Side-chain swaps in a nanobody designed against RelG

The target is the bacterial toxin RelG: MAQTPYHVKIAPAAQRHIRALPAKNQKTIIKLIEALAINPRPPGVTKIEGMTGLYSEDVNHHRLIYKVEEQEVLLLMVK

The starting nanobody is: QVKLQESGGGLVQPGESLTLSCAVSVRLDNFLRQGWYRQAPGKQREMVASIILFFLIEYLDSVKGRFTVSRDNTKNTVKLQMNSLKPEDTAIYYCNASRPGNGGWEDYWGQGTQVTVSS

Predicted complex (target, then binder):
């Protein structure tokens, strides 16, 4: 069954967080965001209780906080 | 069906400017990357300017400070402002947009527009 990719949006705070990263780390985060567009609920992702569609994903000492609704992924933060 | 159409190429003298424009048939926010590549005769196609994730911009080192890429989401256009043109900028310039698809990355290309800078 083919999956339709999700539409990606990046909140202003997340944009600032990504801009502040070294270029090597930016490339890693870009690849992760692109992968979330294909599958926003990868194995091992943490669902954040108390809010529908809120998830946390850890990669290489960074944490992405994002929201998934229908066919949209909204990246809220990069820690 | 995604279609990309370039315009604005031509013949100019060294030091002059050109603005390339790319009309995209769907909303630009459908793509995670969009920008410009170029190919000179006998050379490989190379990235010139790229907009990534709506806000990050990368340039080929040799065009930094001279070229500026931008987009207009209202008009679904991607533009390349080329200033201080040099003979080595002579190439066919291609608009590109890409996104994840069901079978991997989907890349869409225009037909190209010729830019010639006389020596």
């Amino acid at each position: 069954m083919a999956q339709t990719p999700y539409h990606v949006k990046i909140a202003p705070a997340a944009q600032r967080h990504i801009r502040a990263l070294p270029a090597k780390n930016q490339k890693t985060i870009i690849k992760l965001i692109e992968a979330l567009a294909i599958n926003p609920r990868p194995p091992g992702v943490t669902k954040i209780e108390g809010m529908t569609g809120l998830y946390s994903e850890d990669v290489n000492h960074h944490r992405l906080i994002y929201k998934v609704e229908e066919q949209e992924v909204l990246l809220l933060m990069v820690k | 069906q995604v279609k990309l159409q370039e315009s604005g190429g031509g013949l100019v003298q060294p030091g002059e400017s050109l603005t390339l424009s790319c009309a995209v048939s769907v909303r630009l926010d459908n793509f995670l990357r969009q920008g410009w590549y170029r190919q000179a005769p006998g050379k490989q196609r190379e990235m010139v300017a790229s907009i990534i994730l709506f806000f990050l911009i990368e340039y080929l080192d040799s065009v930094k400070g001279r070229f500026t890429v931008s987009r207009d989401n209202t008009k679904n256009t991607v533009k390349l402002q080329m200033n201080s043109l040099k003979p080595e900028d002579t190439a066919i310039y291609y608009c590109n947009a890409s996104r994840p698809g069901n079978g991997g990355w989907e890349d869409y290309w225009g037909q190209g527009t010729q830019v010639t800078v006389s020596s």

Residues are numbered sequentially along each chain, not by an antibody scheme. The site combines a target strand carrying Val8 and Ile10 with helices carrying Ile18, Ile30, Ile33, Glu34 and Ile38. The binder's CDR2 lays hydrophobic side chains across this surface, while CDR1 and CDR3 both reach target Glu34.

Every structure here is computed, and the effect of each swap is inferred from those models rather than measured. Each variant is built on and compared with the template, the best design so far. Swapped residues always belong to the binder.

1. The first swap is Ile52 to Tyr, in CDR2, where the isoleucine rests against target Ile30. The calculation strongly disfavors it and yields no reliable complex. The larger ring may be hard to accommodate in this template, but there are no dependable contacts to confirm that.

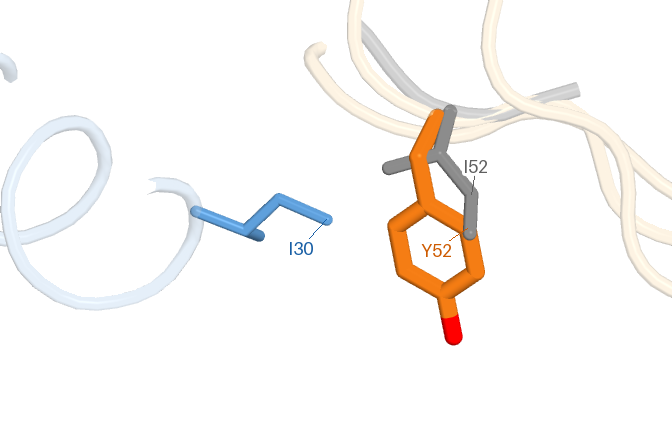
Ile52 to Tyr beside target Ile30, with the old side chain gray, the new one orange and target residues blue. These views use one predicted model apiece and draw its polar contacts as dashes; the text goes by what most predictions agree on, which may be fewer bonds.

2. In CDR3, Asn102 touches target Ala2, near the N-terminus. Asn102 to Tyr is predicted to be neutral, so the template stays. The ring lies against target Pro5 instead, apparently trading one peripheral contact for another of similar value.

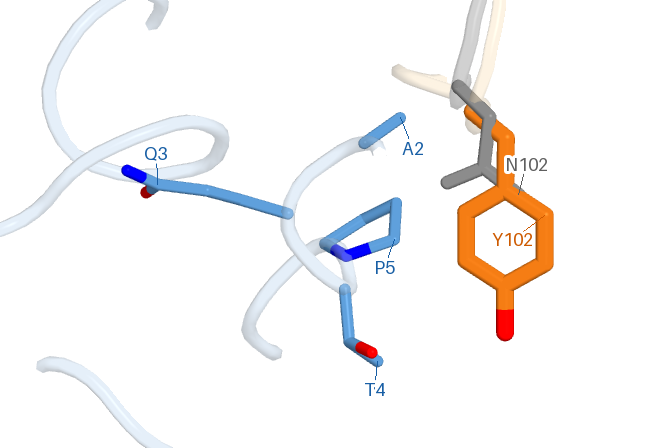
Asn102 to Tyr near target Ala2, Gln3, Thr4 and Pro5.

3. Phe55 of CDR2 sits among target Ile10, Gln15, Ile18 and Arg19. Phe55 to Ile brings a large predicted loss, with no credible docked arrangement. Isoleucine is also hydrophobic, but its short, branched shape probably cannot span these residues as a flat ring does.

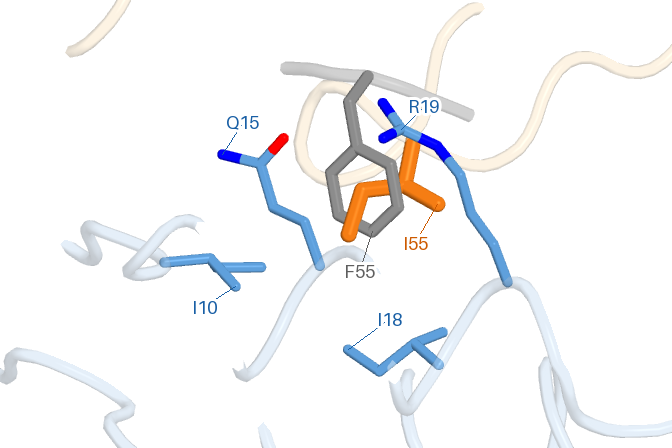
Phe55 to Ile among target Ile10, Gln15, Ile18 and Arg19.

4. Phe55 to Arg puts a long, charged side chain among the same four target residues. This variant badly underperforms in silico, and its placement is uncertain. A positive charge is likely unwelcome between two target isoleucines and beside target Arg19.

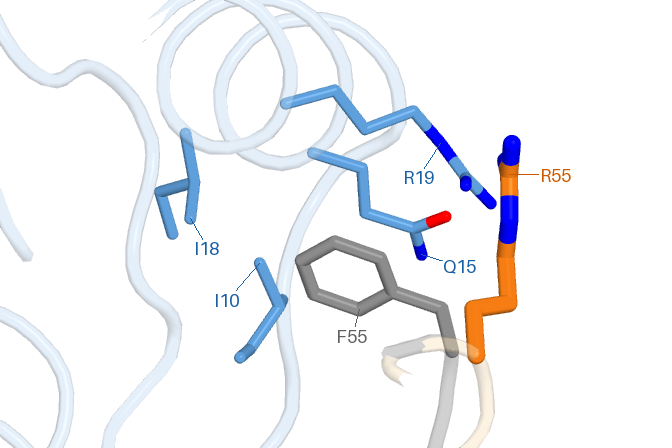
Phe55 to Arg, laid onto the template's pose, with target Ile10, Gln15, Ile18 and Arg19.

5. Trp105 in CDR3 leans on target Glu34. Trp105 to His is favored by the calculation and is carried into the template. Histidine keeps the contact and adds a hydrogen bond to Glu34, which binder Pro100 now touches too. A smaller polar ring plausibly suits the carboxylate better than a bulky indole.

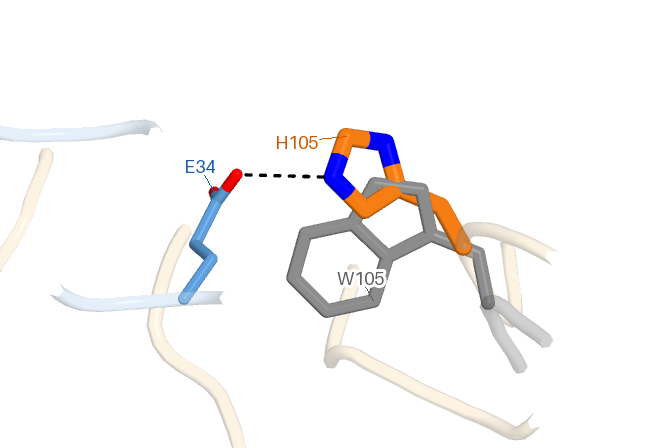
Trp105 to His beside target Glu34.

6. This variant combines Phe54 to Leu, Phe55 to Tyr and Pro100 to Thr. Phe54 covers target Val8 and Ile10, Phe55 occupies its four-residue pocket, and Pro100 meets target Glu34 and Ile38. The set is predicted to be highly deleterious, leaving no trustworthy complex. Three contact points change together, so the blame cannot be assigned.

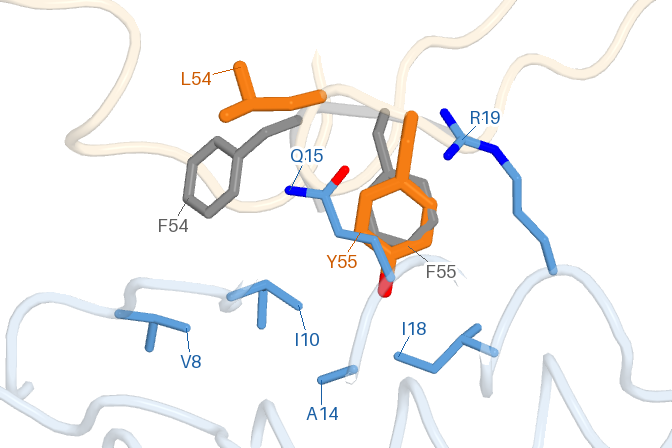
Phe55 to Tyr and Phe54 to Leu, laid onto the template's pose, near target Val8, Ile10, Gln15, Ile18 and Arg19.

7. Ile52 to Val, Leu53 to Ala and His105 to Asn shrink three side chains. Ile52 touches target Ile30, Leu53 touches target Ile30 and Ile33, and His105 hydrogen-bonds to target Glu34. The result is a predicted loss. Val52 keeps its contact, but Ala53 only grazes target Ile10 and Ile30, and Asn105 lacks the hydrogen bond. Binder Leu56 shifts from target Ile18 to Gln26, and Pro100 gains target Ala37. Thinner packing and the missing bond could both contribute.

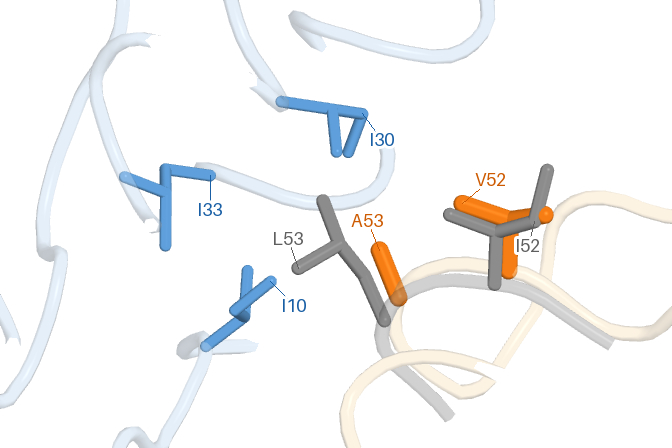
Leu53 to Ala and Ile52 to Val near target Ile10, Ile30 and Ile33.

8. Phe54 to Val replaces the ring that covers target Val8 and Ile10. The variant underperforms the template in silico. Valine makes no consistent contact with the target, which suggests that this position needs enough reach to cover the hydrophobic strand.

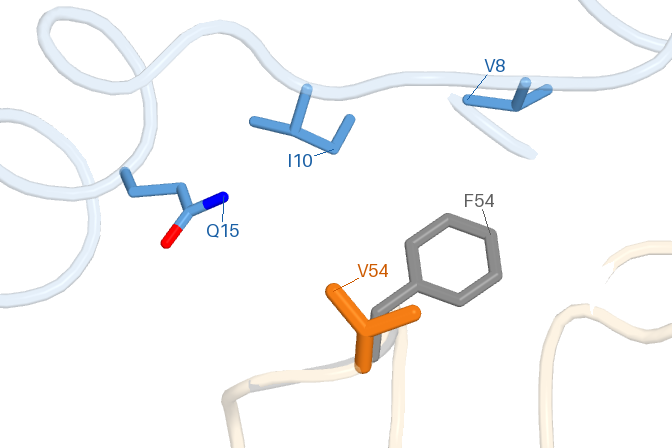
Phe54 to Val near target Val8, Ile10 and Gln15.

9. Phe55 to Val changes the neighboring ring, set against target Ile10, Gln15, Ile18 and Arg19. The predicted loss is large, and no convincing binding mode emerges. Valine probably leaves much of the pocket empty, and the same swap costs more here than at position 54.

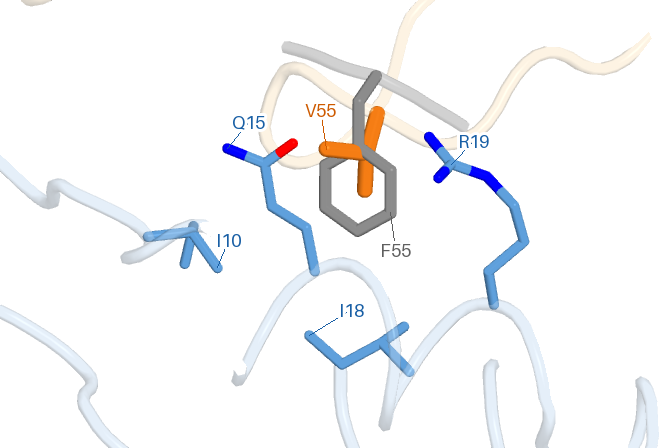
Phe55 to Val among target Ile10, Gln15, Ile18 and Arg19.

10. Leu56 of CDR2 bridges target Ile18 and Ile30. Leu56 to Glu is heavily disfavored by the calculation, which cannot place the binder with confidence. Target Arg19 and Lys27 are nearby, but their charges presumably do not repay the cost of pushing a carboxylate against two isoleucines.

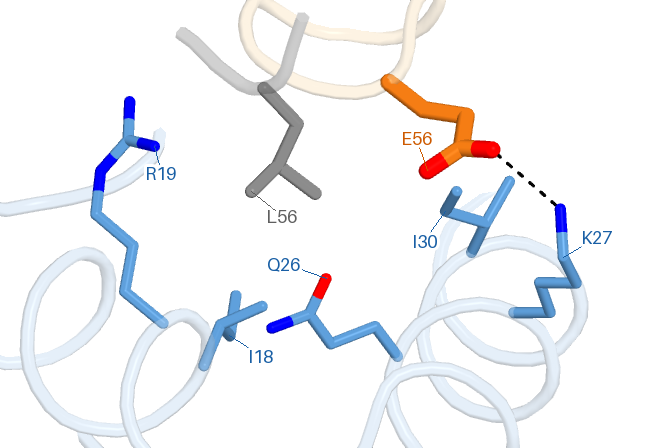
Leu56 to Glu near target Ile18, Arg19, Gln26, Lys27 and Ile30.

11. In CDR1, Leu32 fits against target Val8 and Glu34. With Leu32 to Tyr, the design underperforms by a wide margin in silico and has no dependable pose. The space between strand and helix may be too tight for a long, rigid ring.

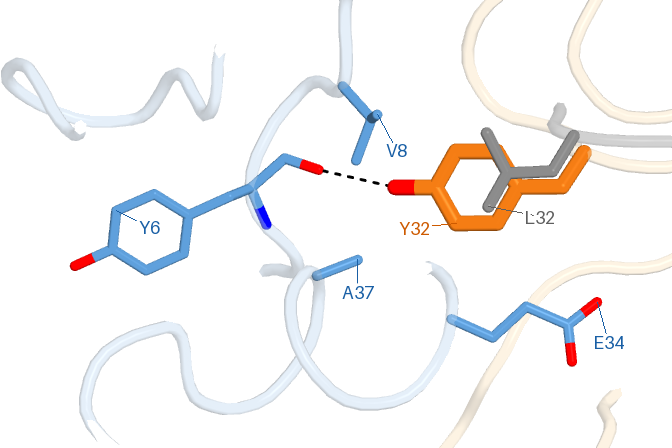
Leu32 to Tyr among target Tyr6, Val8, Glu34 and Ala37.

12. Arg33 to Tyr, Phe55 to Gln and Asn102 to Tyr come together. Arg33 forms a salt bridge with target Glu34, Phe55 fills its pocket, and Asn102 now only brushes target Gln3 and Ile38. The combination is predicted to be severely deleterious, and the complex is unresolved. Since Tyr102 was neutral on the earlier template, losing the salt bridge, the Phe55 ring or both is the likelier cause.

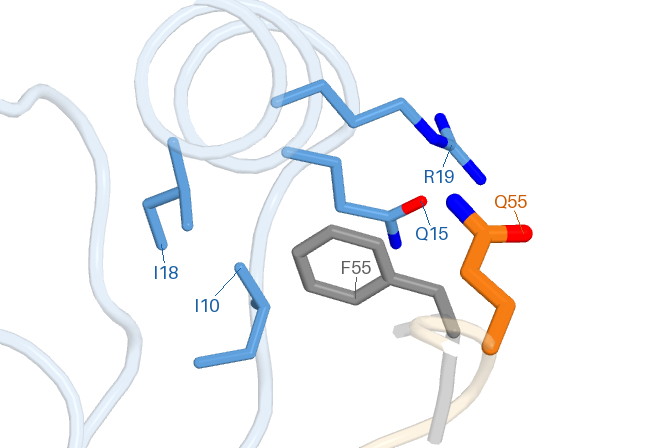
Phe55 to Gln, laid onto the template's pose, with target Ile10, Gln15, Ile18 and Arg19.

13. Phe55 to Ile returns, now alongside His105, with the ring still touching target Ile10, Gln15, Ile18 and Arg19. Again there is a large predicted loss and no reliable pose. The improvement in CDR3 evidently does not make up for a poor fit in this pocket.

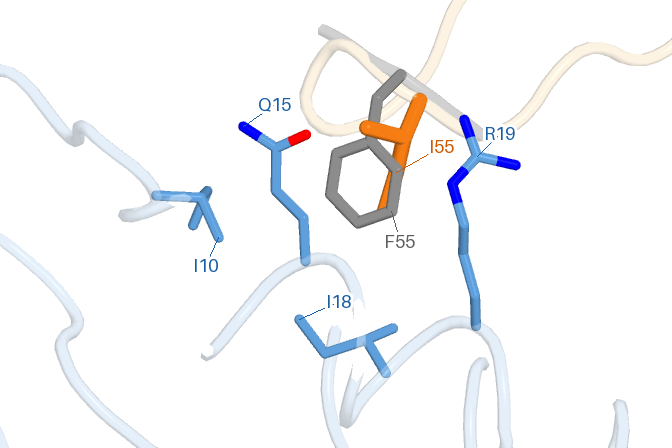
Phe55 to Ile with target Ile10, Gln15, Ile18 and Arg19.

14. The next variant carries Asp29 to Ile, Leu56 to Lys and Pro100 to Asn. Asp29 of CDR1 just skims target His7, Leu56 lies on target Ile18 and Ile30, and Pro100 on target Glu34 and Ile38. The calculation strongly disfavors the trio and settles on no clear complex. A charge at 56 or a looser CDR3 without its proline could be responsible, but no swap is isolated.

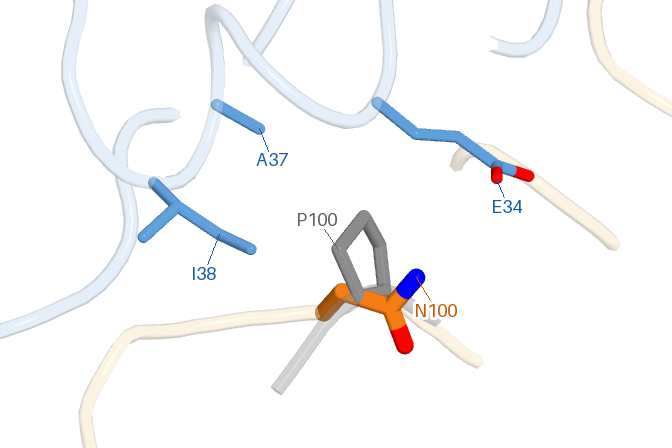
Pro100 to Asn near target Glu34, Ala37 and Ile38.

15. Ile52 to Tyr is made on the His105 template, where the isoleucine still touches target Ile30. This time it outperforms in silico and is carried forward. The ring contacts target Lys27 as well as Ile30, binder Glu58 gains a salt bridge to Lys27, and binder Leu56 reaches target Gln26. This broader footprint probably accounts for the gain. The contacts do not explain why the same swap fared so poorly with Trp105, so a verdict on one template need not transfer to another.

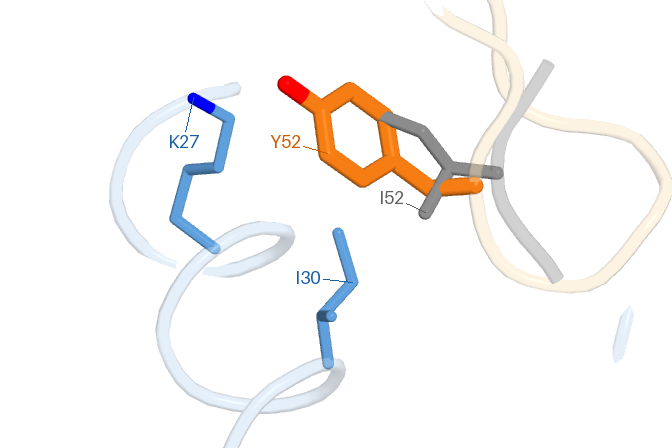
Ile52 to Tyr beside target Lys27 and Ile30.

16. This variant joins Gln34 to Met in CDR1, Ile57 to Glu in CDR2 and His105 to Arg. Binder Gln34 and Ile57 have no lasting target contact, while His105 hydrogen-bonds to target Glu34. The set is predicted to be beneficial, and all three swaps enter the template. Met34 and Glu57 stay off the target, Arg105 only grazes Glu34, and binder Leu56 loses target Ile18 and Ile30. These contacts do not account for the gain, and no single swap can take the credit.

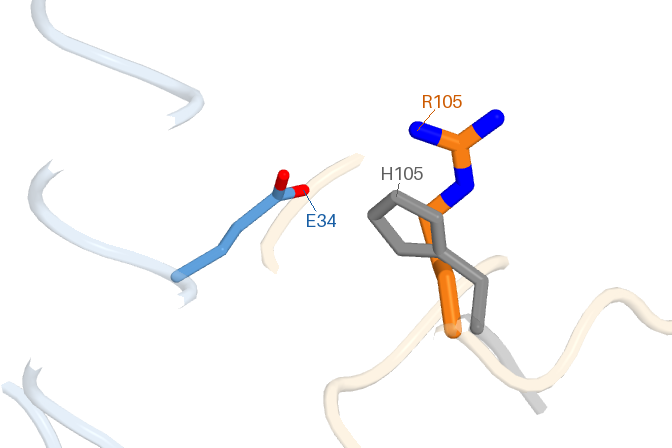
His105 to Arg beside target Glu34.

17. Phe55 to Val is repeated on this template, where the ring lies against target Gln15, Ile18 and Arg19. It is predicted to be very deleterious, with no believable complex. Even without a contact to target Ile10, the position seems to need more surface than valine offers.

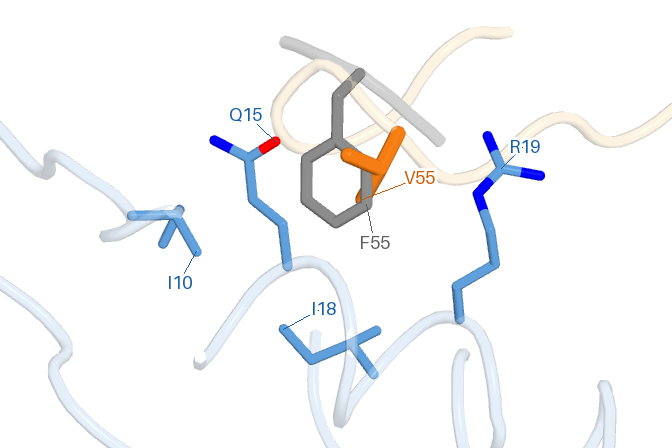
Phe55 to Val near target Ile10, Gln15, Ile18 and Arg19.

18. Phe55 to Tyr, made alone, adds just a hydroxyl to the ring contacting target Gln15, Ile18 and Arg19. The calculation sharply disfavors it, and the binder's position is uncertain. Aromatic character alone appears insufficient, perhaps because the hydroxyl is crowded or buried without a partner.

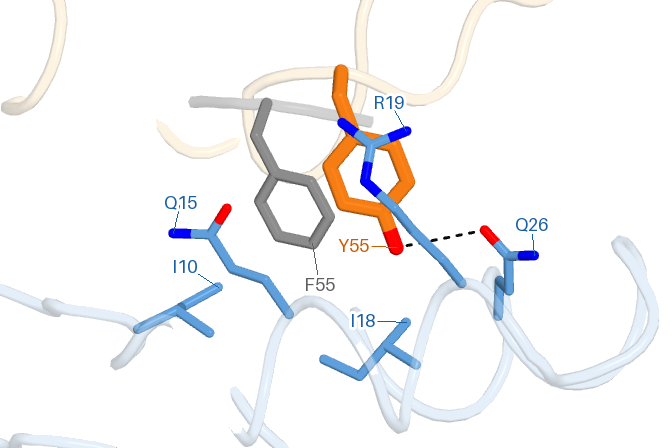
Phe55 to Tyr near target Ile10, Gln15, Ile18, Arg19 and Gln26.

The best design is variant 16, which differs from the start by Met34, Tyr52, Glu57 and Arg105. It far outperforms the starting nanobody in silico, and its interface is modelled with confidence.

Its sequence is: QVKLQESGGGLVQPGESLTLSCAVSVRLDNFLRMGWYRQAPGKQREMVASIYLFFLEEYLDSVKGRFTVSRDNTKNTVKLQMNSLKPEDTAIYYCNASRPGNGGREDYWGQGTQVTVSS

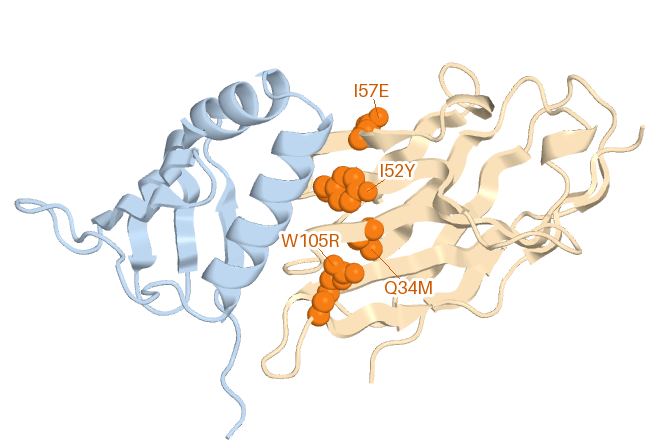
The final complex, with the target pale blue, the binder pale orange and side chains that differ from the start as orange spheres.

Against RelG, the predictions favor a hydrophobic CDR2 with polar contacts around it. Binder position 55 wants phenylalanine against target Gln15, Ile18 and Arg19, since smaller, charged and hydroxyl-bearing replacements all bring large predicted losses. Phe54 supplies the reach to cover target Val8 and Ile10, Leu53 lies on target Ile30 and Ile33, and Leu32 fits against target Val8 and Glu34. Once Trp105 has given way to histidine, tyrosine is favored at 52, spanning target Lys27 and Ile30.

Around this core, the final model keeps salt bridges from binder Arg33 to target Glu34 and from binder Glu58 to target Lys27. Binder Pro100 rests on target Glu34, Ala37 and Ile38, and binder Asn30 and Asn102 hydrogen-bond to the target's backbone, though the value of these contacts is not isolated. The best designs carry histidine or arginine at 105. The calculations argue against replacing Phe55, shortening Phe54, putting a bulky ring at 32 or placing a charge, particularly glutamate, at 56.